The target is the FMN reductase (NADH) NtaB from Alphaproteobacteria.

Target sequence: MSEQAQIFDPAEADPRSFRDALGKFATGVTVITCMTPTGPIGITANSFASLSLTPPLVLWSPAKRSSRYPFYVAADYFAIHVLGAGQAALSSGFARSGDAFGAIDWRESAHRTPLIEGCLSRFECRNIAQHDGGDHTVVIGQVIEVETRDGAPLIFSAGQFGTFDG

Starting nanobody, numbered sequentially along the chain: EVQLVESGGGLVQAGGSLRLSCVASGIIISDHALAWYRQPPGNERDWVATIKGDNRLYADSVKGRFTVSRDNAKNTLYLQMNSLEPEDTATYYCWDFRSFIWGQGTLVTVSS

This is the structural model for those sequences.
């Protein structure tokens, strides 16, 4: 009974308060890849969501201030990798650097999309739309290939990694 | 066959301006995301600007000084470079994100 609800206007409060409130929604963790003129890049993101089954559409939202943002907007193809419980190091690597491919098993698709091996699910997408989302852009992908396997997901909640044990 | 041919490079004094052109054949540039990259002497190629549809994106180092544009009727990508600095000295390349094709480059030298 010592806990109290926090009520605030996000436009007037410390920005961390809004981010912390958003963090109560547990998500999976993804690494999203595309090819650039100087090689493959990846980025750790938890903004992945399904959008449509027919046609098969997904979305995610790169931040406009990210140095990697221009490449994800421009690329014709990208891949979304849903990380398994044992892949926290992969998540941390691509959160820090777009070029964390040296220590991992990956290959190019027929569309030259970088595909990371061993993830829980992988969605190769055609980049079909980009919509303004304030300090982010919503990228819509049409899924053209899926690879999926059994396993427990890597979970992100309240700024911390966890697992799901069902 | 996809080809991209850059032109318009040259020697310019600091504070000056240049306009680079990239003429495309084998693609329709209005359907593609296209970019300018530059390679300073002895360095890797760096991203400069991208155009996709109505979106124009710029590296922080050139924002406010460079403008990317295109002329769909001439199938040509442009880079307008104003307020040039010696650090802008590089070979400038255009790039097509769909075909993964580079142009052969055009040299820009900015003297102090």
């Amino acid at each position: 009974m010592s806990e109290q609800a926090q009520i605030f206007d996000p436009a007037e409060a410390d920005p961390r308060s809004f981010r912390d409130a958003l963090g109560k929604f547990a998500t999976g963790v993804t690494v999203i890849t595309c090819m650039t003129p100087t090689g493959p890049i990846g980025i750790t993101a938890n903004s992945f969501a399904s959008l449509s089954l027919t046609p098969p559409l997904v979305l995610w939202s790169p931040a406009k201030r990210s140095s990697r943002y221009p490449f994800y907007v421009a690329a014709d193809y990208f891949a979304i990798h849903v990380l398994g419980a044992g892949q926290a190091a992969l998540s941390s690597g691509f959160a820090r650097s777009g070029d964390a491919f040296g220590a991992i098993d990956w290959r190019e698709s027929a569309h030259r999309t970088p595909l990371i091996e061993g993830c829980l699910s992988r969605f190769e997408c055609r980049n079909i739309a980009q919509h303004d989302g304030g300090d982010h852009t919503v990228v819509i992908g049409q899924v053209i290939e899926v690879e999926t396997r059994d396993g427990a997901p890597l979970i992100f909640s309240a700024g911390q990694f966890g697992t799901f044990d069902g | 066959e996809v080809q991209l041919v850059e032109s318009g490079g040259g020697l310019v004094q600091a504070g000056g301006s240049l306009r680079l052109s990239c003429v495309a054949s084998g693609i329709i540039i209005s359907d593609h995301a296209l970019a300018w990259y530059r390679q300073p002497p002895g360095n890797e190629r760096d991203w400069v600007a991208t155009i996709k549809g109505d979106n124009r994106l710029y590296a922080d180092s050139v924002k406010g000084r460079f403008t990317v544009s295109r002329d769909n009727a001439k199938n040509t990508l442009y880079l307008q470079m104003n307020s040039l600095e010696p650090e802008d000295t590089a070979t400038y390349y255009c790039w097509d994100f769909r075909s993964f094709i580079w142009g052969q480059g055009t040299l820009v030298t900015v003297s102090s």

The structures and binding outcomes here all come from computation, and none was measured.

## Trial 1: R98->T

R98, in the binder's CDR3, lay against target D76 and formed a salt bridge with it. By the model's reckoning, the R98->T variant was about as good a binder as its parent, the starting design, and the edit was not kept. T98 hydrogen-bonded to D76, which suggests that a neutral polar partner could stand in for the charged one.

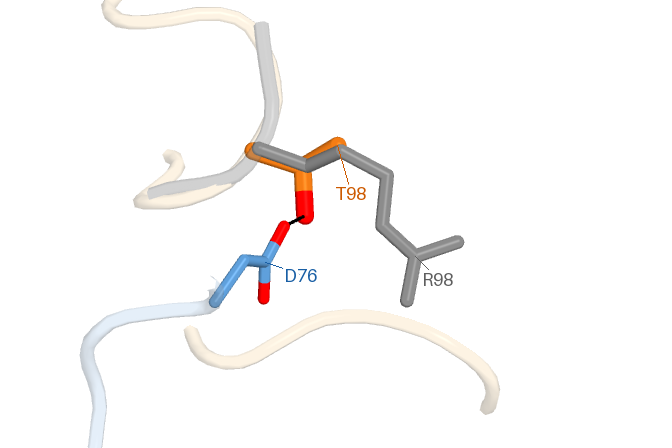
R98->T beside target D76, with the old side chain in gray, the new one in orange and target residues in blue. The close-ups each come from a single predicted structure, whose polar contacts are dashed; the text counts only contacts that most of the models share.

## Trial 2: F97->H

F97, also in CDR3, rested on F71 and A74 of a target helix. The F97->H variant was predicted to bind about as well as the parent and was set aside. H97 kept A74 but lost F71, as did binder W47, while binder K52 gained a hydrogen bond to the backbone of target A75. The polar gain may have offset the lost aromatic packing.

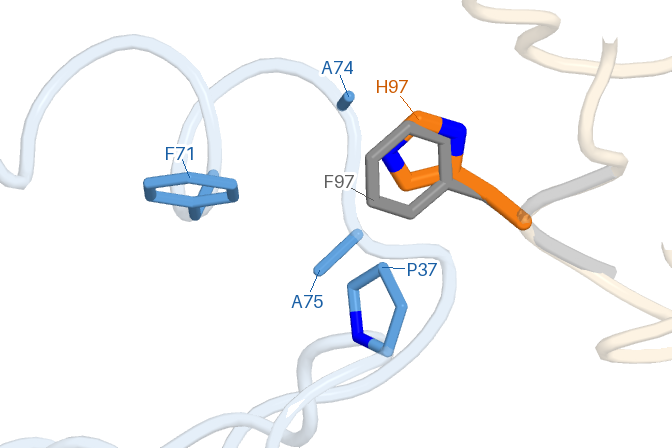
F97->H with target P37, F71, A74 and A75.

## Trial 3: L57->M

L57, in CDR2, sat against Y69, P70 and V73 of the same target helix. The predicted binding call on L57->M was a large improvement, and this variant became the parent. M57 touched the same residues, so the contacts alone did not explain the gain. Perhaps the flexible, unbranched methionine fitted that hydrophobic surface more closely than leucine.

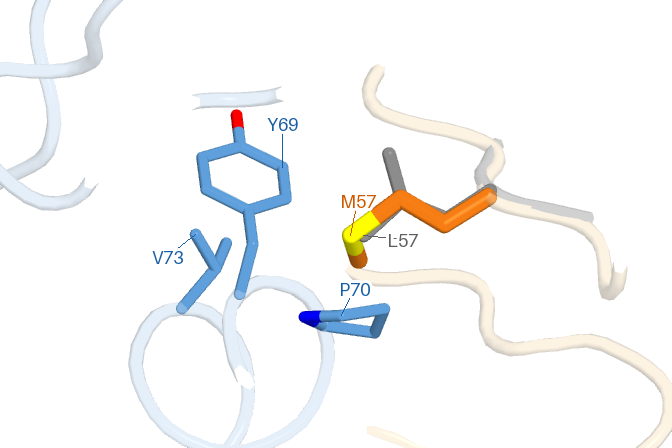
L57->M with target Y69, P70 and V73.

## Trial 4: K52->S

K52, in CDR2, hydrogen-bonded to the backbone of target V73 and lay along V73, A74 and Q130. Introducing K52->S greatly decreased the predicted affinity, so the parent stayed. S52 touched only A74. Serine was probably too short to replace either the packing of lysine's carbon chain or the hydrogen bond made by its tip.

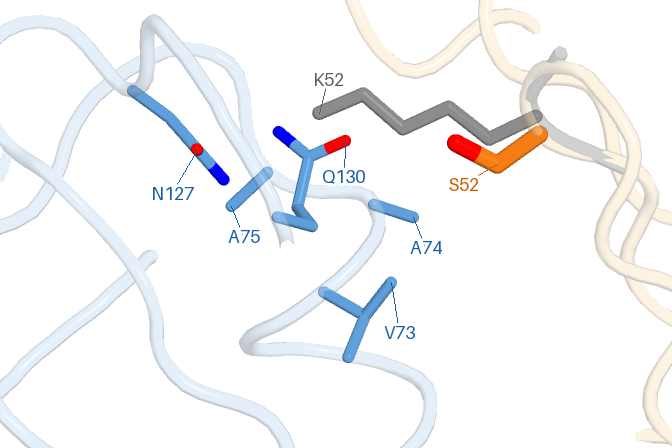
K52->S with target V73, A74, A75, N127 and Q130.

## Trial 5: R98->D

Binder R98 still leaned on target D76 and paired with its charge. The model rated R98->D a far weaker binder than the parent, and it was dropped. No reliable bound arrangement emerged, so there were no new contacts to read. Since neutral threonine had been tolerated, repulsion between the two aspartates was a likelier cause than the missing salt bridge.

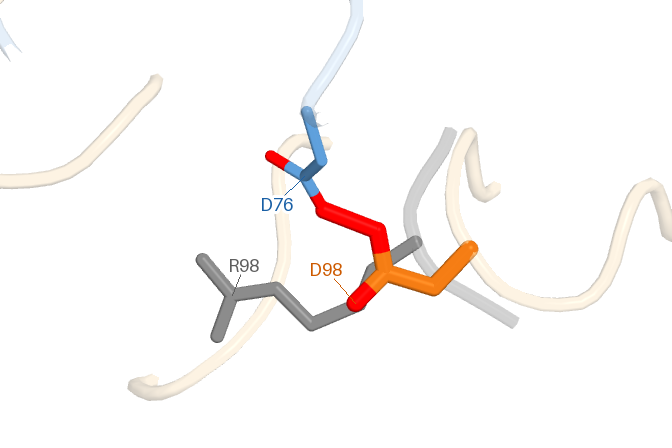
R98->D beside target D76.

## Trial 6: F100->D

F100, in CDR3, was nestled against target M35 and R112. The F100->D variant was expected to bind much less avidly than the parent and was discarded. The model could not place it on the target with confidence. A small charged group presumably could not replace a ring covering methionine and the arginine side chain, even with a positive charge nearby.

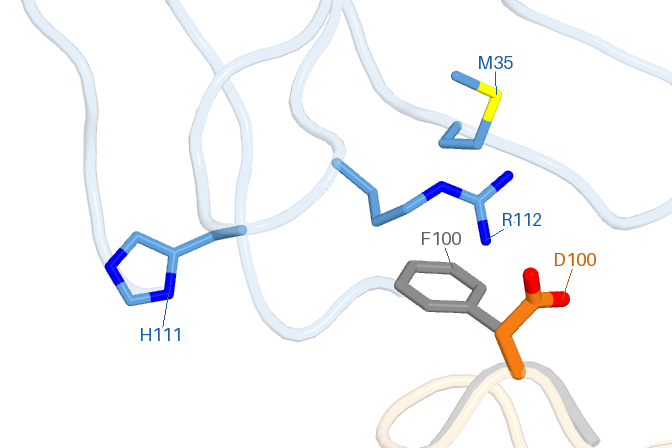
F100->D, laid onto the parent's pose, with target M35, H111 and R112.

## Trial 7: N55->G

N55, in CDR2, only grazed target V73. For N55->G, the computed verdict was much weaker binding, and the parent was retained. G55 made no lasting contact, and binder K52 lost its packing on target A74 and Q130. The effect may have been indirect, with glycine loosening the loop that positions K52.

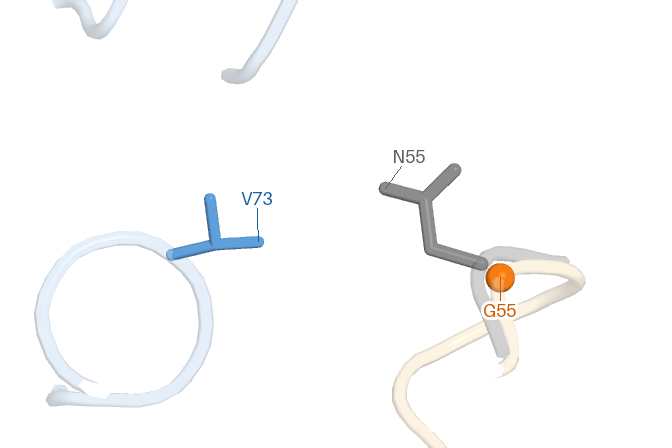
N55->G near target V73.

## Trial 8: F97->W

Binder F97 was still seated on target F71 and A74. Introducing F97->W increased the predicted affinity, and the edit joined M57 in the new parent. W97 kept both contacts and also reached target T36, P37 and A75, although binder K52 came away from A74 and Q130. The larger indole bridged the helix and the loop around P37, which plausibly accounted for the gain in this setting.

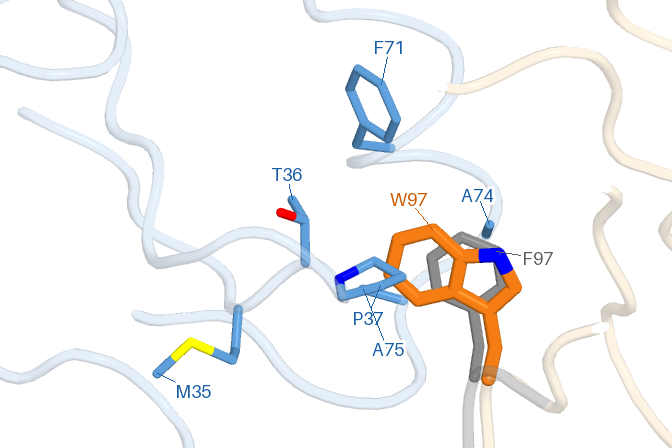
F97->W with target M35, T36, P37, F71, A74 and A75.

## Trial 9: K52->A

In this parent, K52 lay against target V73 and hydrogen-bonded to its backbone. By the model's estimate, K52->A was a much weaker binder than the parent, and it went no further. A52 merely brushed V73 and A74, and the nanobody shifted on the target. A methyl group cannot donate a hydrogen bond, and the shift suggested that lysine helped fix the binder's orientation.

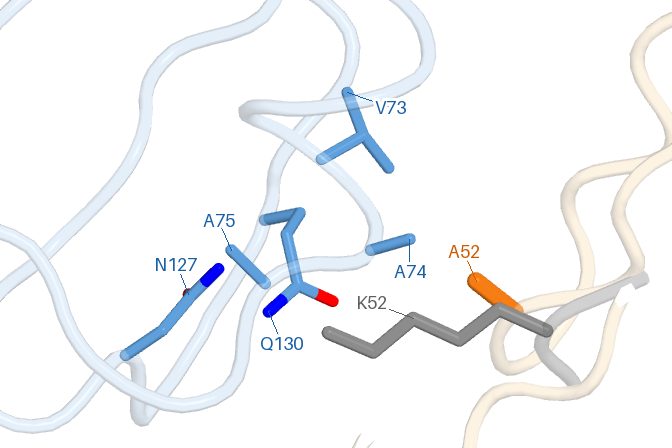
K52->A with target V73, A74, A75, N127 and Q130.

## Trial 10: K52->W

This edit put a bulky aromatic in place of the binder lysine that held target V73 through packing and a backbone hydrogen bond. The K52->W variant was predicted to bind far less tightly than the parent, which remained in place. It yielded no trustworthy model of the complex. Bulk alone was apparently no substitute for a slender, flexible chain with a donor at its end.

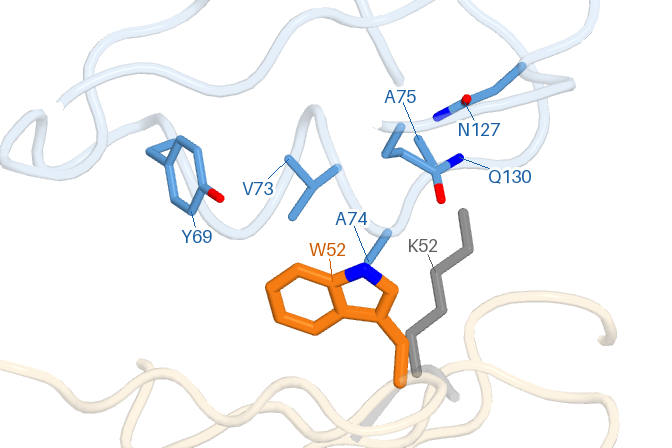
K52->W with target Y69, V73, A74, A75, N127 and Q130.

## Trial 11: M57->F

Binder M57 covered target Y69, P70 and V73. The call on M57->F was a large drop in predicted binding, so methionine stayed. F57 kept Y69 and V73 but lost P70. Binder K52 gained backbone hydrogen bonds to target A74 and A75 and contact with Q130, yet these did not compensate. A rigid ring probably followed the helix surface less well than methionine did.

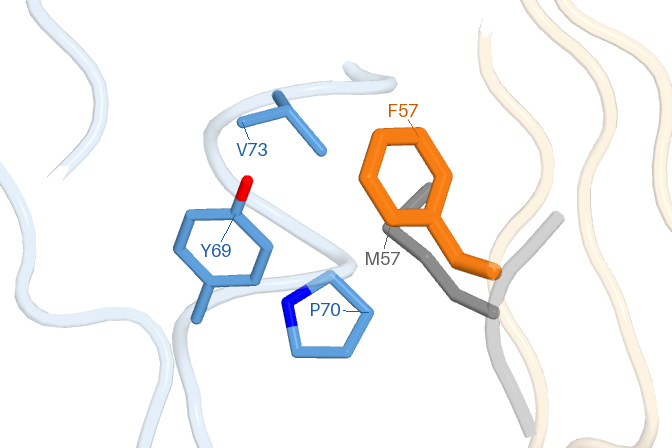
M57->F with target Y69, P70 and V73.

## Trial 12: W95->V

W95, at the base of CDR3, pressed on target P37. Introducing W95->V raised the predicted affinity, and the edit was carried forward with M57 and W97. V95 still touched P37, binder F100 gained target T36 and P37, and binder K52 moved its packing from V73 to A74. The smaller side chain may have made room for the target loop to settle against F100.

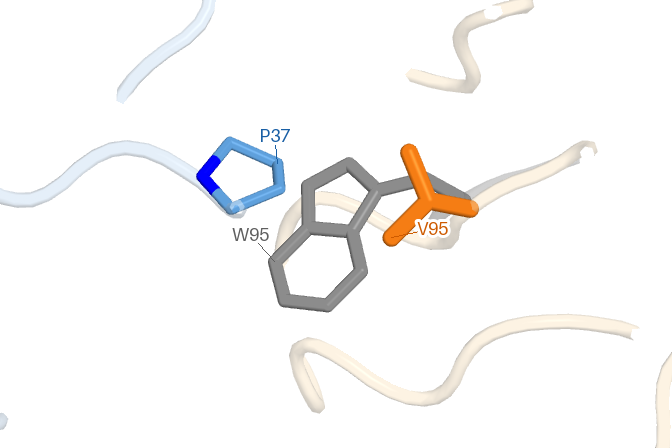
W95->V beside target P37.

## Trial 13: K52->T

Binder K52 now rested on target A74 and retained its hydrogen bond to the V73 backbone. The model judged K52->T a weaker binder than the parent, and it was not adopted. T52 made only glancing contact with V73. Like serine and alanine, threonine seemed to lack the reach to do lysine's job.

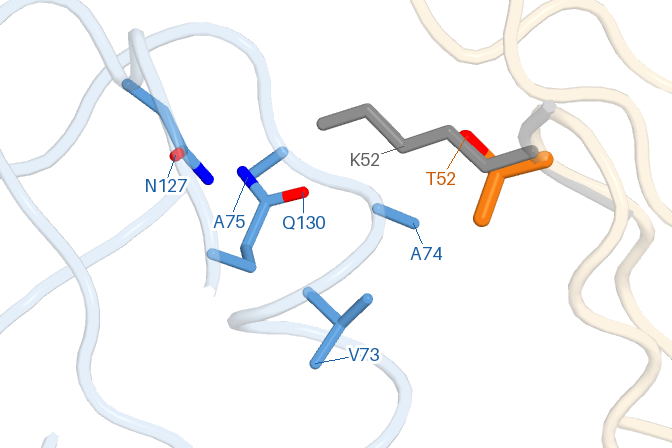
K52->T with target V73, A74, A75, N127 and Q130.

## Trial 14: F100->D

Binder F100 by now spanned target M35, T36, P37 and R112. In this background, F100->D was expected to bind much more weakly than the parent, so phenylalanine was kept. D100 formed a salt bridge with R112, and binder K52 gained a hydrogen bond to the target A74 backbone. However, the ring's packing disappeared, and binder W97 lost target A75. An ion pair, which must compete with water, was probably a poor trade for that nonpolar coverage.

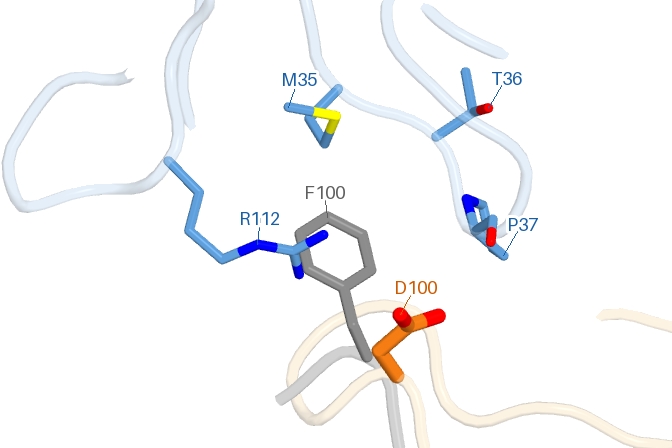
F100->D with target M35, T36, P37 and R112.

## Trial 15: W97->F

Binder W97 touched target T36, P37, F71, A74 and A75. The predicted binding call on W97->F was about level with the parent, and tryptophan was retained. F97 held P37, F71 and A74 but gave up T36 and A75, while binder R98 regained packing on target D76. Phenylalanine had not reached P37 alongside W95, so V95 may have made the larger ring less necessary.

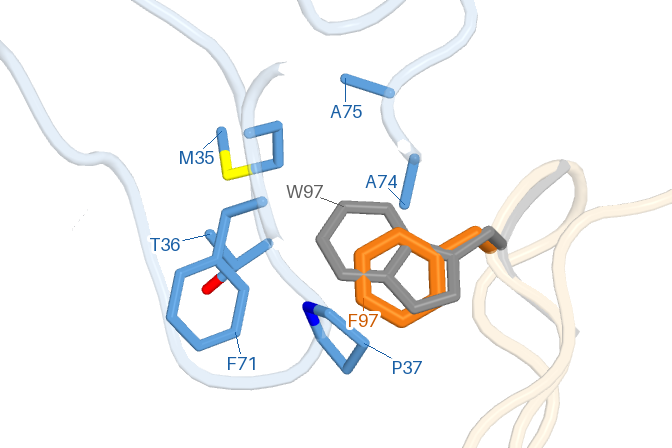
W97->F with target M35, T36, P37, F71, A74 and A75.

## The resulting design

The best design overall was the trial 12 variant, carrying L57->M + W95->V + F97->W. It was predicted to bind far better than the starting nanobody, and its interface was modelled with confidence.

Final sequence: EVQLVESGGGLVQAGGSLRLSCVASGIIISDHALAWYRQPPGNERDWVATIKGDNRMYADSVKGRFTVSRDNAKNTLYLQMNSLEPEDTATYYCVDWRSFIWGQGTLVTVSS

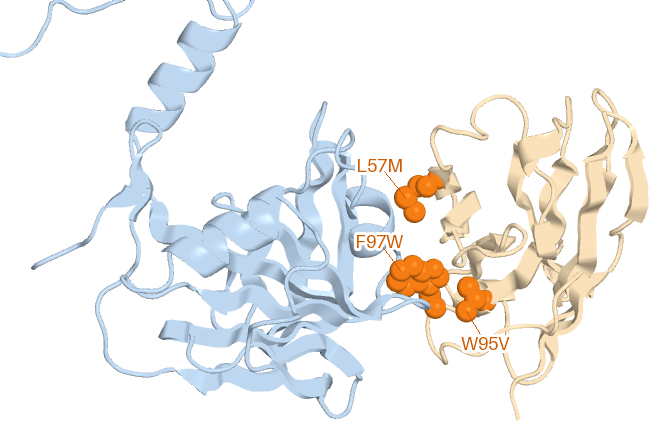
The final complex, with the target in pale blue, the binder in pale orange and the side chains that differ from the start as orange spheres.

## What this target wants

The predictions favored nonpolar coverage of two target patches. On the helix, binder M57 covered P70 and V73, W47 covered P70 and F71, and A33 met A74. Around target P37, binder Y37, V95, F100 and W102 supplied the packing, and W97 linked the two patches. Y37, W47, A33 and W102 were never varied, so their roles were inferred from contacts alone.

On the binder, the predictions favored flexible methionine over leucine or phenylalanine at 57, and compact valine over tryptophan at 95. Position 97 suited an aromatic ring, with tryptophan and phenylalanine comparable once V95 was present. Position 100 did best keeping its phenylalanine over target M35 and R112. Position 52 wanted lysine's long reach to the target V73 backbone, while 98 accepted either arginine or threonine as a partner for target D76.

The computed outcomes argued against aspartate at 98 or 100, short side chains or tryptophan at 52, phenylalanine at 57, and glycine at 55, even though N55 hardly met the target.